# Side chains at the interface of a minibinder and a fascin domain-containing protein

The target is a fascin domain-containing protein from the Terrabacteria group, possibly just one domain of it.

Target sequence: MPLVVGDLSGNFCGKAVGPILLHIDAKEYFKTYATKDGGTRMEVNGRAFVTVTTGRKSLVFNASGPGTVYFAHDGSLLSVVSRGQVFYIGTNGGLWVFEGHIVTDPAGNLVATTGHVTDVCALLS

Its binding site combines strands rich in hydrophobic side chains with neighbouring loops. A 65-residue minibinder engages it through side-chain packing and backbone hydrogen bonds.

Starting binder: MIQIFTTNGLLFLLVMEDENDGKEYVIVALLDGKVYKVRPEDLTIKVDEDGNISFSFDKSKAILM

Predicted starting complex, target first:
């Protein structure tokens, strides 16, 4: 069964850029596996596309890169490892596309990254 | 993969299918480290004037991972 997510609208790139519509068209799946340390790993696969629209501009990003989420024995989040393309929405705003190999901690800090980072807000301004 | 960092936690993809049961969930990690599978209809997402995202759900309706 396809998974389709709806729209988010807001000043994700600040008030000067104005309202941004994020249209998410995704069909992704996950499965969990035990790790040898007693924790859990969740594998995410599928397709995901994000259309970013502001005023007269509209850009489409492929966010279909696979990912792995690691959980500790007690169920707490340890890290997220993403490969390919990841669409990233930050806590205080900001829109980013990461290409390559990315590791984030539970707070969303980039712990490791290789490849390109695209500042989507800069493309829209 | 889409990652949404909010004022009260991390949302992974907004909706994805669990291959074990065939049902759709949003995977939500709270700041205390607990992770839930939340049905899409049980999750409320809000965006404030500054573009900050927050969410809420009834934990009694969610599945603790």
């Amino acid at each position: 069964m396809p998974l389709v997510v709806g729209d988010l609208s807001g000043n994700f790139c600040g008030k000067a850029v104005g309202p941004i519509l994020l249209h998410i068209d995704a069909k992704e799946y996950f499965k969990t596996y035990a790790t040898k340390d007693g924790g859990t790993r969740m594998e995410v696969n599928g397709r995901a596309f994000v259309t970013v629209t502001t005023g007269r501009k509209s850009l489409v990003f492929n966010a279909s890169g696979p990912g792995t989420v690691y959980f500790a024995h007690d169920g707490s989040l340890l890290s997220v490892v993403s490969r390919g393309q990841v669409f990233y929405i930050g806590t205080n705003g900001g829109l980013w596309v990461f290409e390559g190999h990315i590791v984030t901690d539970p707070a969303g800090n980039l712990v490791a990254t290789t490849g390109h980072v695209t500042d989507v807000c800069a493309l829209l301004s | 993969m889409i990652q949404i960092f909010t004022t009260n936690g991390l949302l992974f993809l907004l909706v994805m299918e669990d291959e074990n049961d065939g049902k759709e969930y949003v995977i939500v990690a709270l700041l205390d480290g607990k992770v839930y599978k939340v049905r899409p209809e049980d999750l409320t997402i809000k965006v404030d004037e500054d573009g900050n995202i927050s969410f809420s759900f009834d934990k009694s309706k969610a599945i603790l991972m």

All structures and outcomes here are computed rather than measured, so each verdict on binding is a prediction from a modelled interface. Residues marked "target" belong to the target, and all others to the binder.

## 1. T6K and D18W

T6, on strand 1, grazes target T91, while D18, on strand 3, rests against target F30. With both changed, predicted affinity is far worse than at the start.

The variant cannot be placed reliably on the target, so no contacts explain the loss. The start remains the running best.

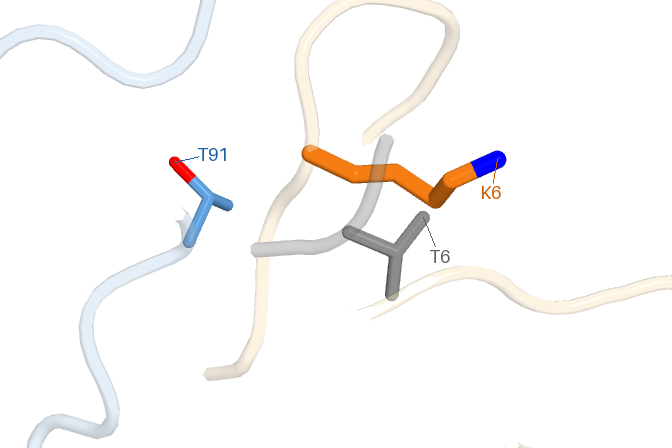
T6K beside target T91, with the old side chain gray, the new one orange and the target blue. Here and below, any dashes link polar atoms that lie close in one sampled model; some don't hold up in repeat predictions, and the text doesn't count them.

## 2. E17M and E24M

E17, on strand 3, touches target Y29, hydrogen-bonds to the backbone of target M1 and pairs its own backbone with target E28 and F30. E24, on strand 4, touches target L3. This variant's predicted affinity is about the same, and neither change is kept.

The contacts with target M1 and L3 disappear, while M17 retains the rest. Backbone pairing probably matters more here than either carboxylate.

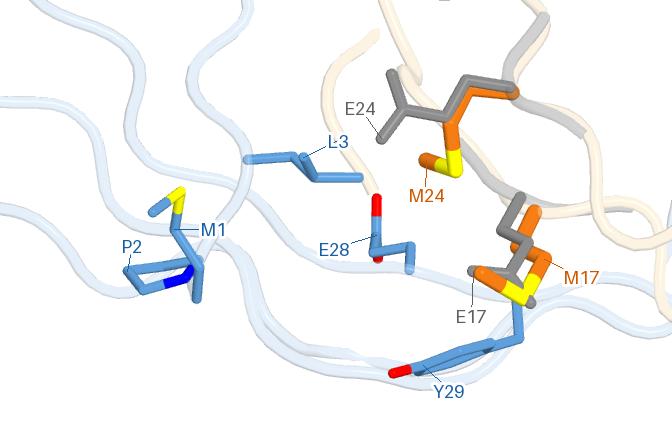
E17M and E24M near target M1, L3, E28 and Y29.

## 3. T6K

T6, only lightly in contact with target T91, now changes alone. Against the running best, predicted binding is roughly equivalent, and the change is set aside.

K6 lies against target T91 without evident benefit. Its tolerance suggests that the loss in variant 1 comes from D18W, alone or in combination with T6K.

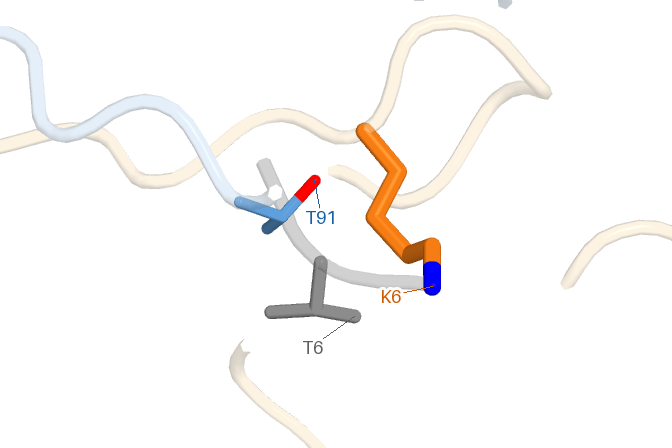
T6K beside target T91, with the old binder laid onto the new pose.

## 4. I27M and E49S

I27, on strand 4, contacts target F30 and M42, and the backbone of loop residue E49 hydrogen-bonds to target N11. If both changes were made, binding would be expected to stay much the same. Neither is kept.

M27 holds target M42 but leaves target F30. S49 preserves the hydrogen bond, presumably because a backbone bond does not require glutamate.

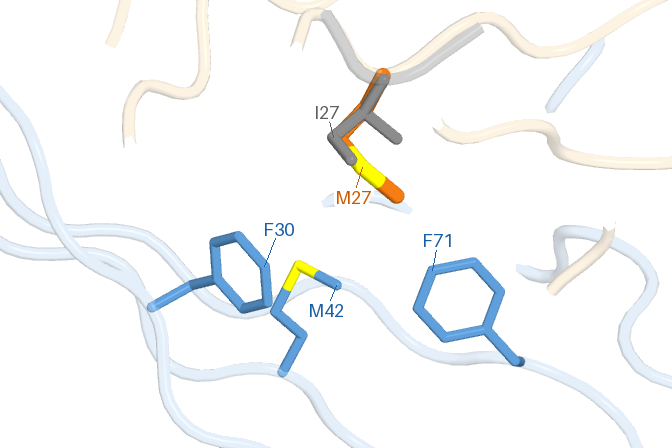
I27M among target F30, M42 and F71.

## 5. F12P and I53L

The binder's F12, on strand 2, meets target V69 and V80, while I53, on strand 7, meets target F12. Given these changes, the binder is predicted to bind about as well, so the running best stands.

L53 keeps its partner, as suits an exchange of similar hydrophobic residues. P12 only brushes target V80, but a new contact between L13 and target V44 may compensate.

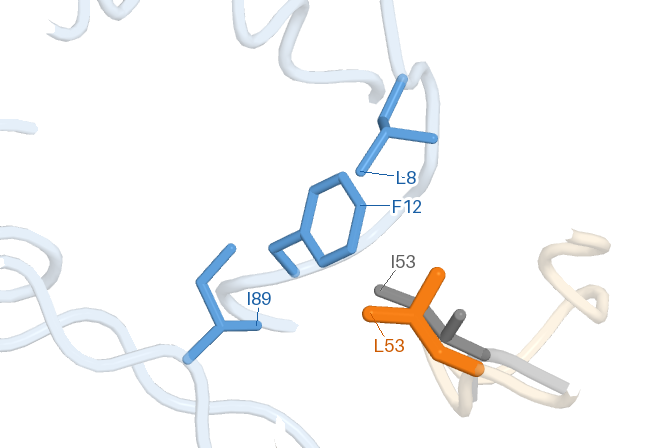
I53L among target L8, F12 and I89.

## 6. Q3F and D50L

Q3, on strand 1, hydrogen-bonds to target S82, touches target V86 and pairs with the backbone of target F87 and I89. Loop residue D50 forms a salt bridge with target K15. With both replaced, predicted affinity holds about level, and the pair is dropped.

F3 keeps the backbone pairing and trades the bond to target S82 for packing against target V80. L50 loses the salt bridge. Either these polar links contribute little or new packing offsets them.

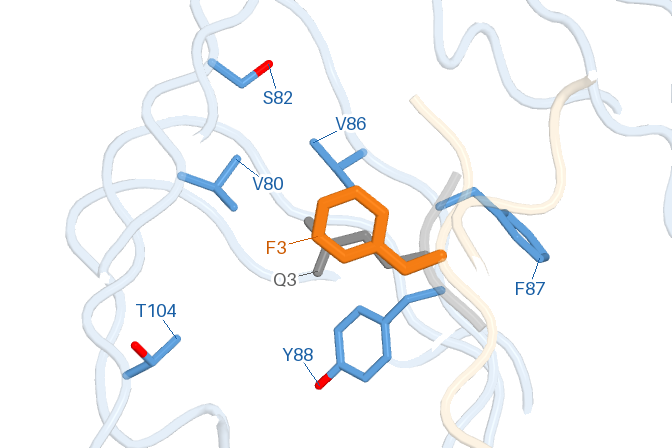
Q3F near target V80, S82 and V86.

## 7. E17Q

E17, bonded to the backbone of target M1, exchanges its carboxylate for a neutral amide. The variant's modelled affinity is essentially maintained, and E17 stays.

Q17 loses that bond but still touches target Y29 and pairs with target E28 and F30. As with methionine, the charge appears dispensable.

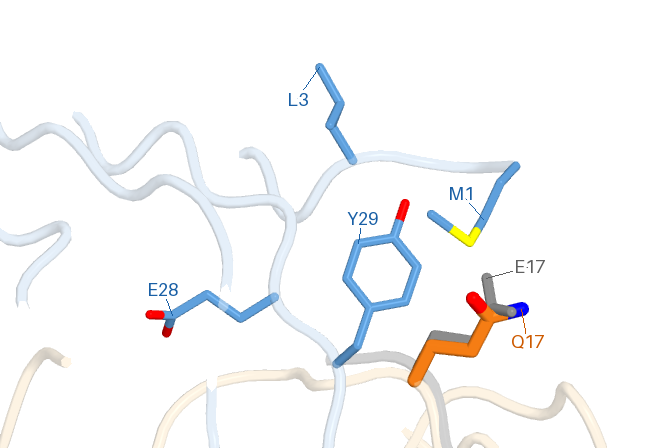
E17Q near target M1, E28 and Y29.

## 8. Q3K and V15E

The Q3 side chain engages target S82 and V86, and V15, on strand 3, touches target L3 and V5. Relative to the running best, predicted binding is little different, so neither change carries forward.

K3 retains the backbone pairing and hydrogen-bonds to target Y88 and T104, while E15 shifts to target V4. Position 3 seems permissive, perhaps because glutamine, phenylalanine and lysine all support the same pairing.

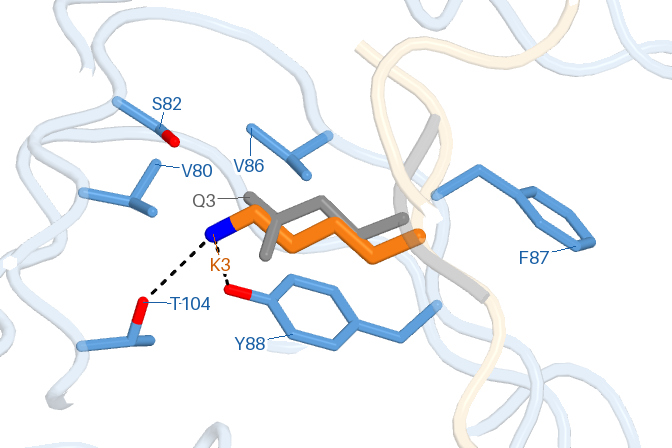
Q3K near target S82, V86, Y88 and T104.

## 9. F5K and L14D

F5, on strand 1, lies against target Y88, A107 and G108 and shares a backbone bond with target I89. L14, on strand 3, scarcely reaches target V5 and I24. Were both changed, binding would be expected to improve greatly. This variant becomes the running best.

K5 keeps the backbone bond, contacts target T91 and G108, and hydrogen-bonds to target N109. D14 touches target A26 but sits near the like charge of target E28. Elsewhere, N20 and N52 gain hydrogen bonds to target T32 and N92, respectively. Lysine's flexible chain and polar tip may suit the target's loops, although neither change is tested alone.

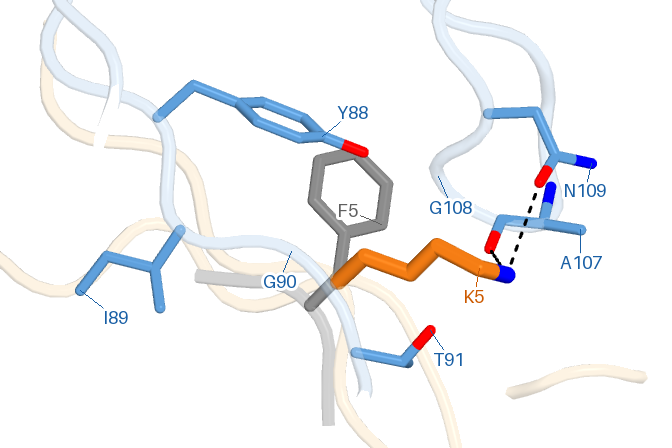
F5K among target Y88, T91, G108 and N109.

## 10. V35A

In the running best, V35 on strand 5 contacts target F71 and L77. If given alanine here, the binder is predicted to bind better, and V35A carries forward.

A35 still touches target F71 and adds a backbone bond with target G75. K34 bonds to the backbone of target D74, and A29 reaches target L77. The smaller side chain probably lets the strand settle closer to this target loop.

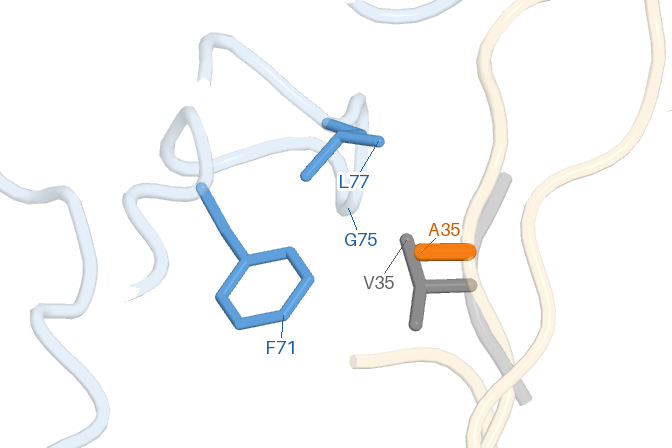
V35A beside target F71, G75 and L77.

## 11. P40A

P40 sits in a loop and makes glancing contact with target V4. With alanine there, computed affinity is about unchanged, and proline stays.

A40 has no lasting target contact, which suggests a peripheral position.

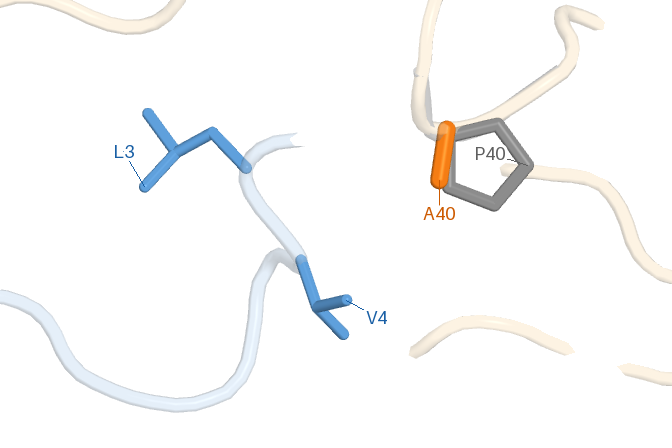
P40A near target L3 and V4.

## 12. I2R and I4R

On strand 1, I2 nestles against target I24, V50 and F87, and I4 against target I89. The variant's predicted affinity decreases, so both isoleucines remain.

R2 forms a salt bridge with target E28, and R4 adds a bond to the backbone of target G90. However, position 2 loses its hydrophobic packing, M1 its backbone bonds with target G65 and F87, and Q3 its bond to target S82. The new polar contacts apparently cannot repay the disturbance to the strand.

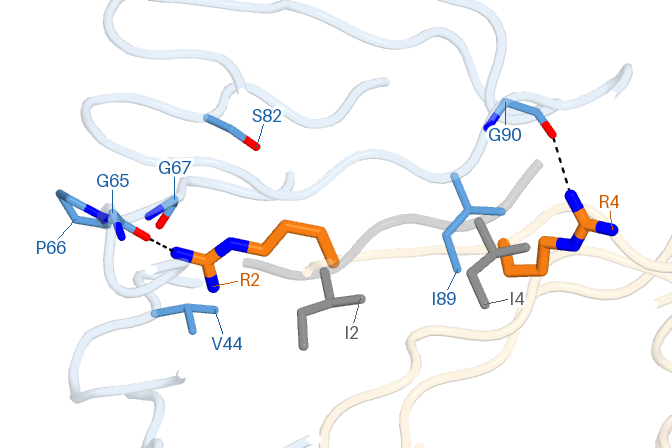
I2R and I4R with target G65, S82, I89 and G90.

## 13. M1Q and K5S

M1 begins strand 1, touching target V44 and G67 and making backbone bonds with target A63, G65 and F87. K5 hydrogen-bonds to target N109. Compared with the running best, the variant is predicted to bind worse and is discarded.

Q1 gains polar contacts, including one with target S82, but loses methionine's packing. S5 bonds to target T91 and no longer reaches target N109. Lost packing, shorter reach or both could be responsible.

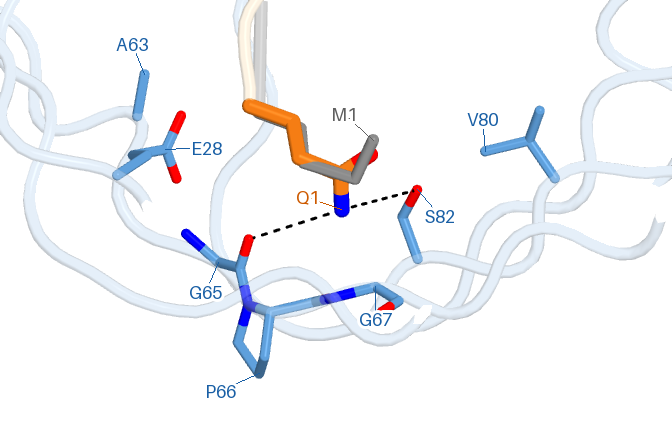
M1Q near target A63, G65, P66 and S82.

## 14. L13F

Loop residue L13 leans on target I24. If it became phenylalanine, predicted binding would be largely untouched. Leucine is retained.

The ring adds contacts with target V5 and L8, while I2 loses target F87. Packing seems to be redistributed with no net gain.

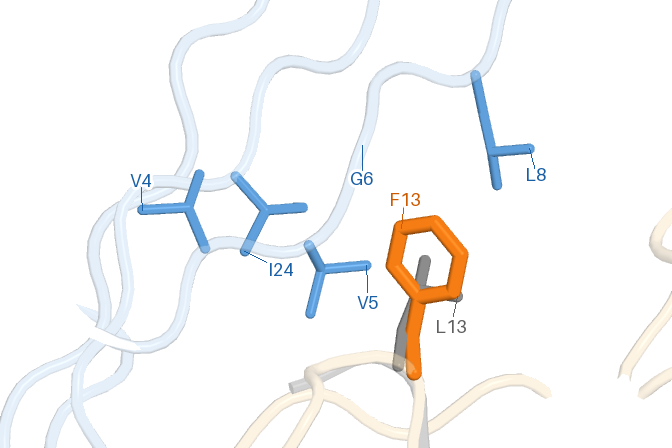
L13F among target V5, L8 and I24.

## 15. I4A and E24F

I4 contacts target I89, whereas E24, on strand 4, has no stable target partner in the running best. Given both changes, the binder is expected to bind better, and this becomes the running best.

A4 still touches target I89, and F24 finds no steady partner. New contacts join I2 to target A48, L10 to target T104 and V15 to target L3. A small residue at position 4 may ease the fit, but an indirect effect of F24 cannot be excluded.

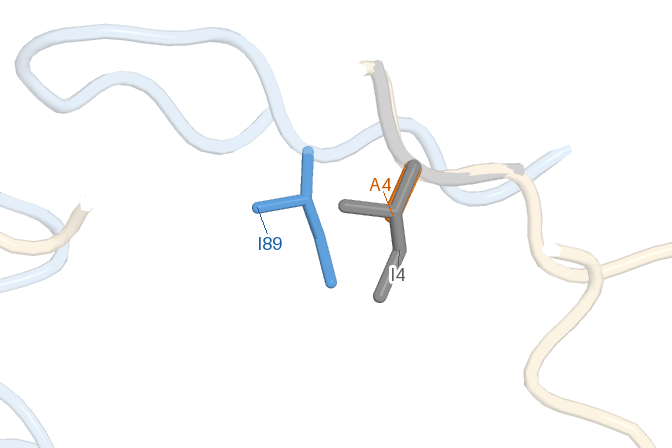
I4A beside target I89.

## 16. D14K and D18I

On strand 3, D14 lies against the similarly charged target E28, and D18 against target F30. With both replaced, predicted affinity falls sharply, and the running best stands.

K14 touches target V5 and A26 without forming a salt bridge to target E28. I18 contacts target Y29 and bonds to the backbone of target F30, while I2, L13 and V15 each lose a hydrophobic partner. Strand 3 may have shifted. Variant 1 also casts suspicion on replacing D18, but neither change here is isolated.

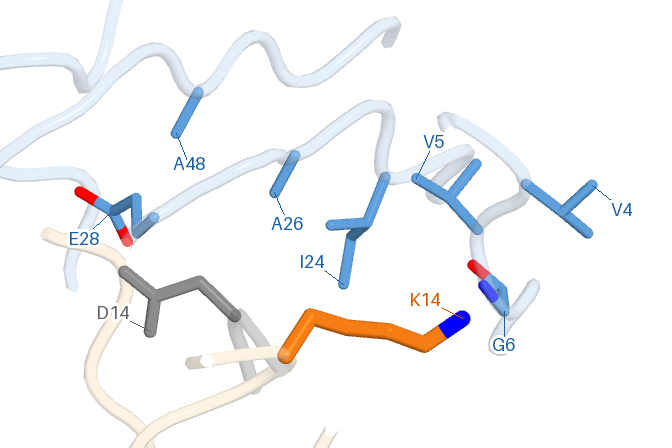
D14K near target V5, A26 and E28.

## What this target wants from a binder

The best design overall is variant 15, which carries I4A, F5K, L14D, E24F and V35A. It is predicted to bind far better than the start, with a confidently modelled interface.

Final binder: MIQAKTTNGLLFLDVMEDENDGKFYVIVALLDGKAYKVRPEDLTIKVDEDGNISFSFDKSKAILM

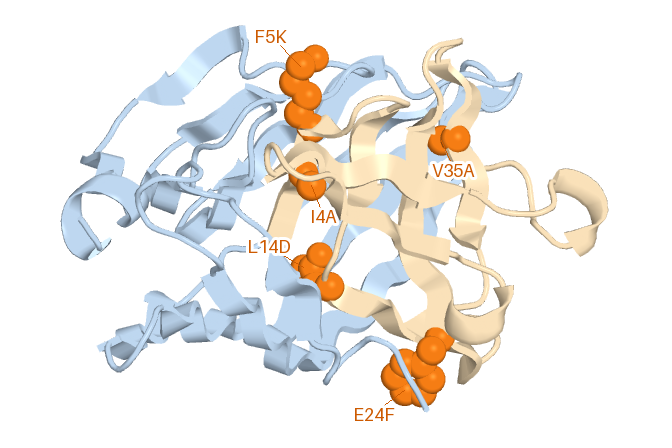
The final complex, with the target pale blue, the binder pale orange and side chains that differ from the start as orange spheres.

The predictions favor backbone pairing along binder strands 1, 3 and 5, supported by hydrophobic side chains at positions 1 and 2. They favor a small residue at 35, beside target F71 and G75, the only gain traced to a single change. Lysine at 5, reaching target N109, is favored together with aspartate at 14, as is alanine at 4 together with phenylalanine at 24. Positions 3 and 17 accept varied side chains while their backbone bonds persist.

The predictions disfavor arginines at 2 and 4 together, and glutamine at 1 combined with serine at 5. They also argue for keeping D18 against target F30, since both variants that replace it fare far worse, though each carries a second change.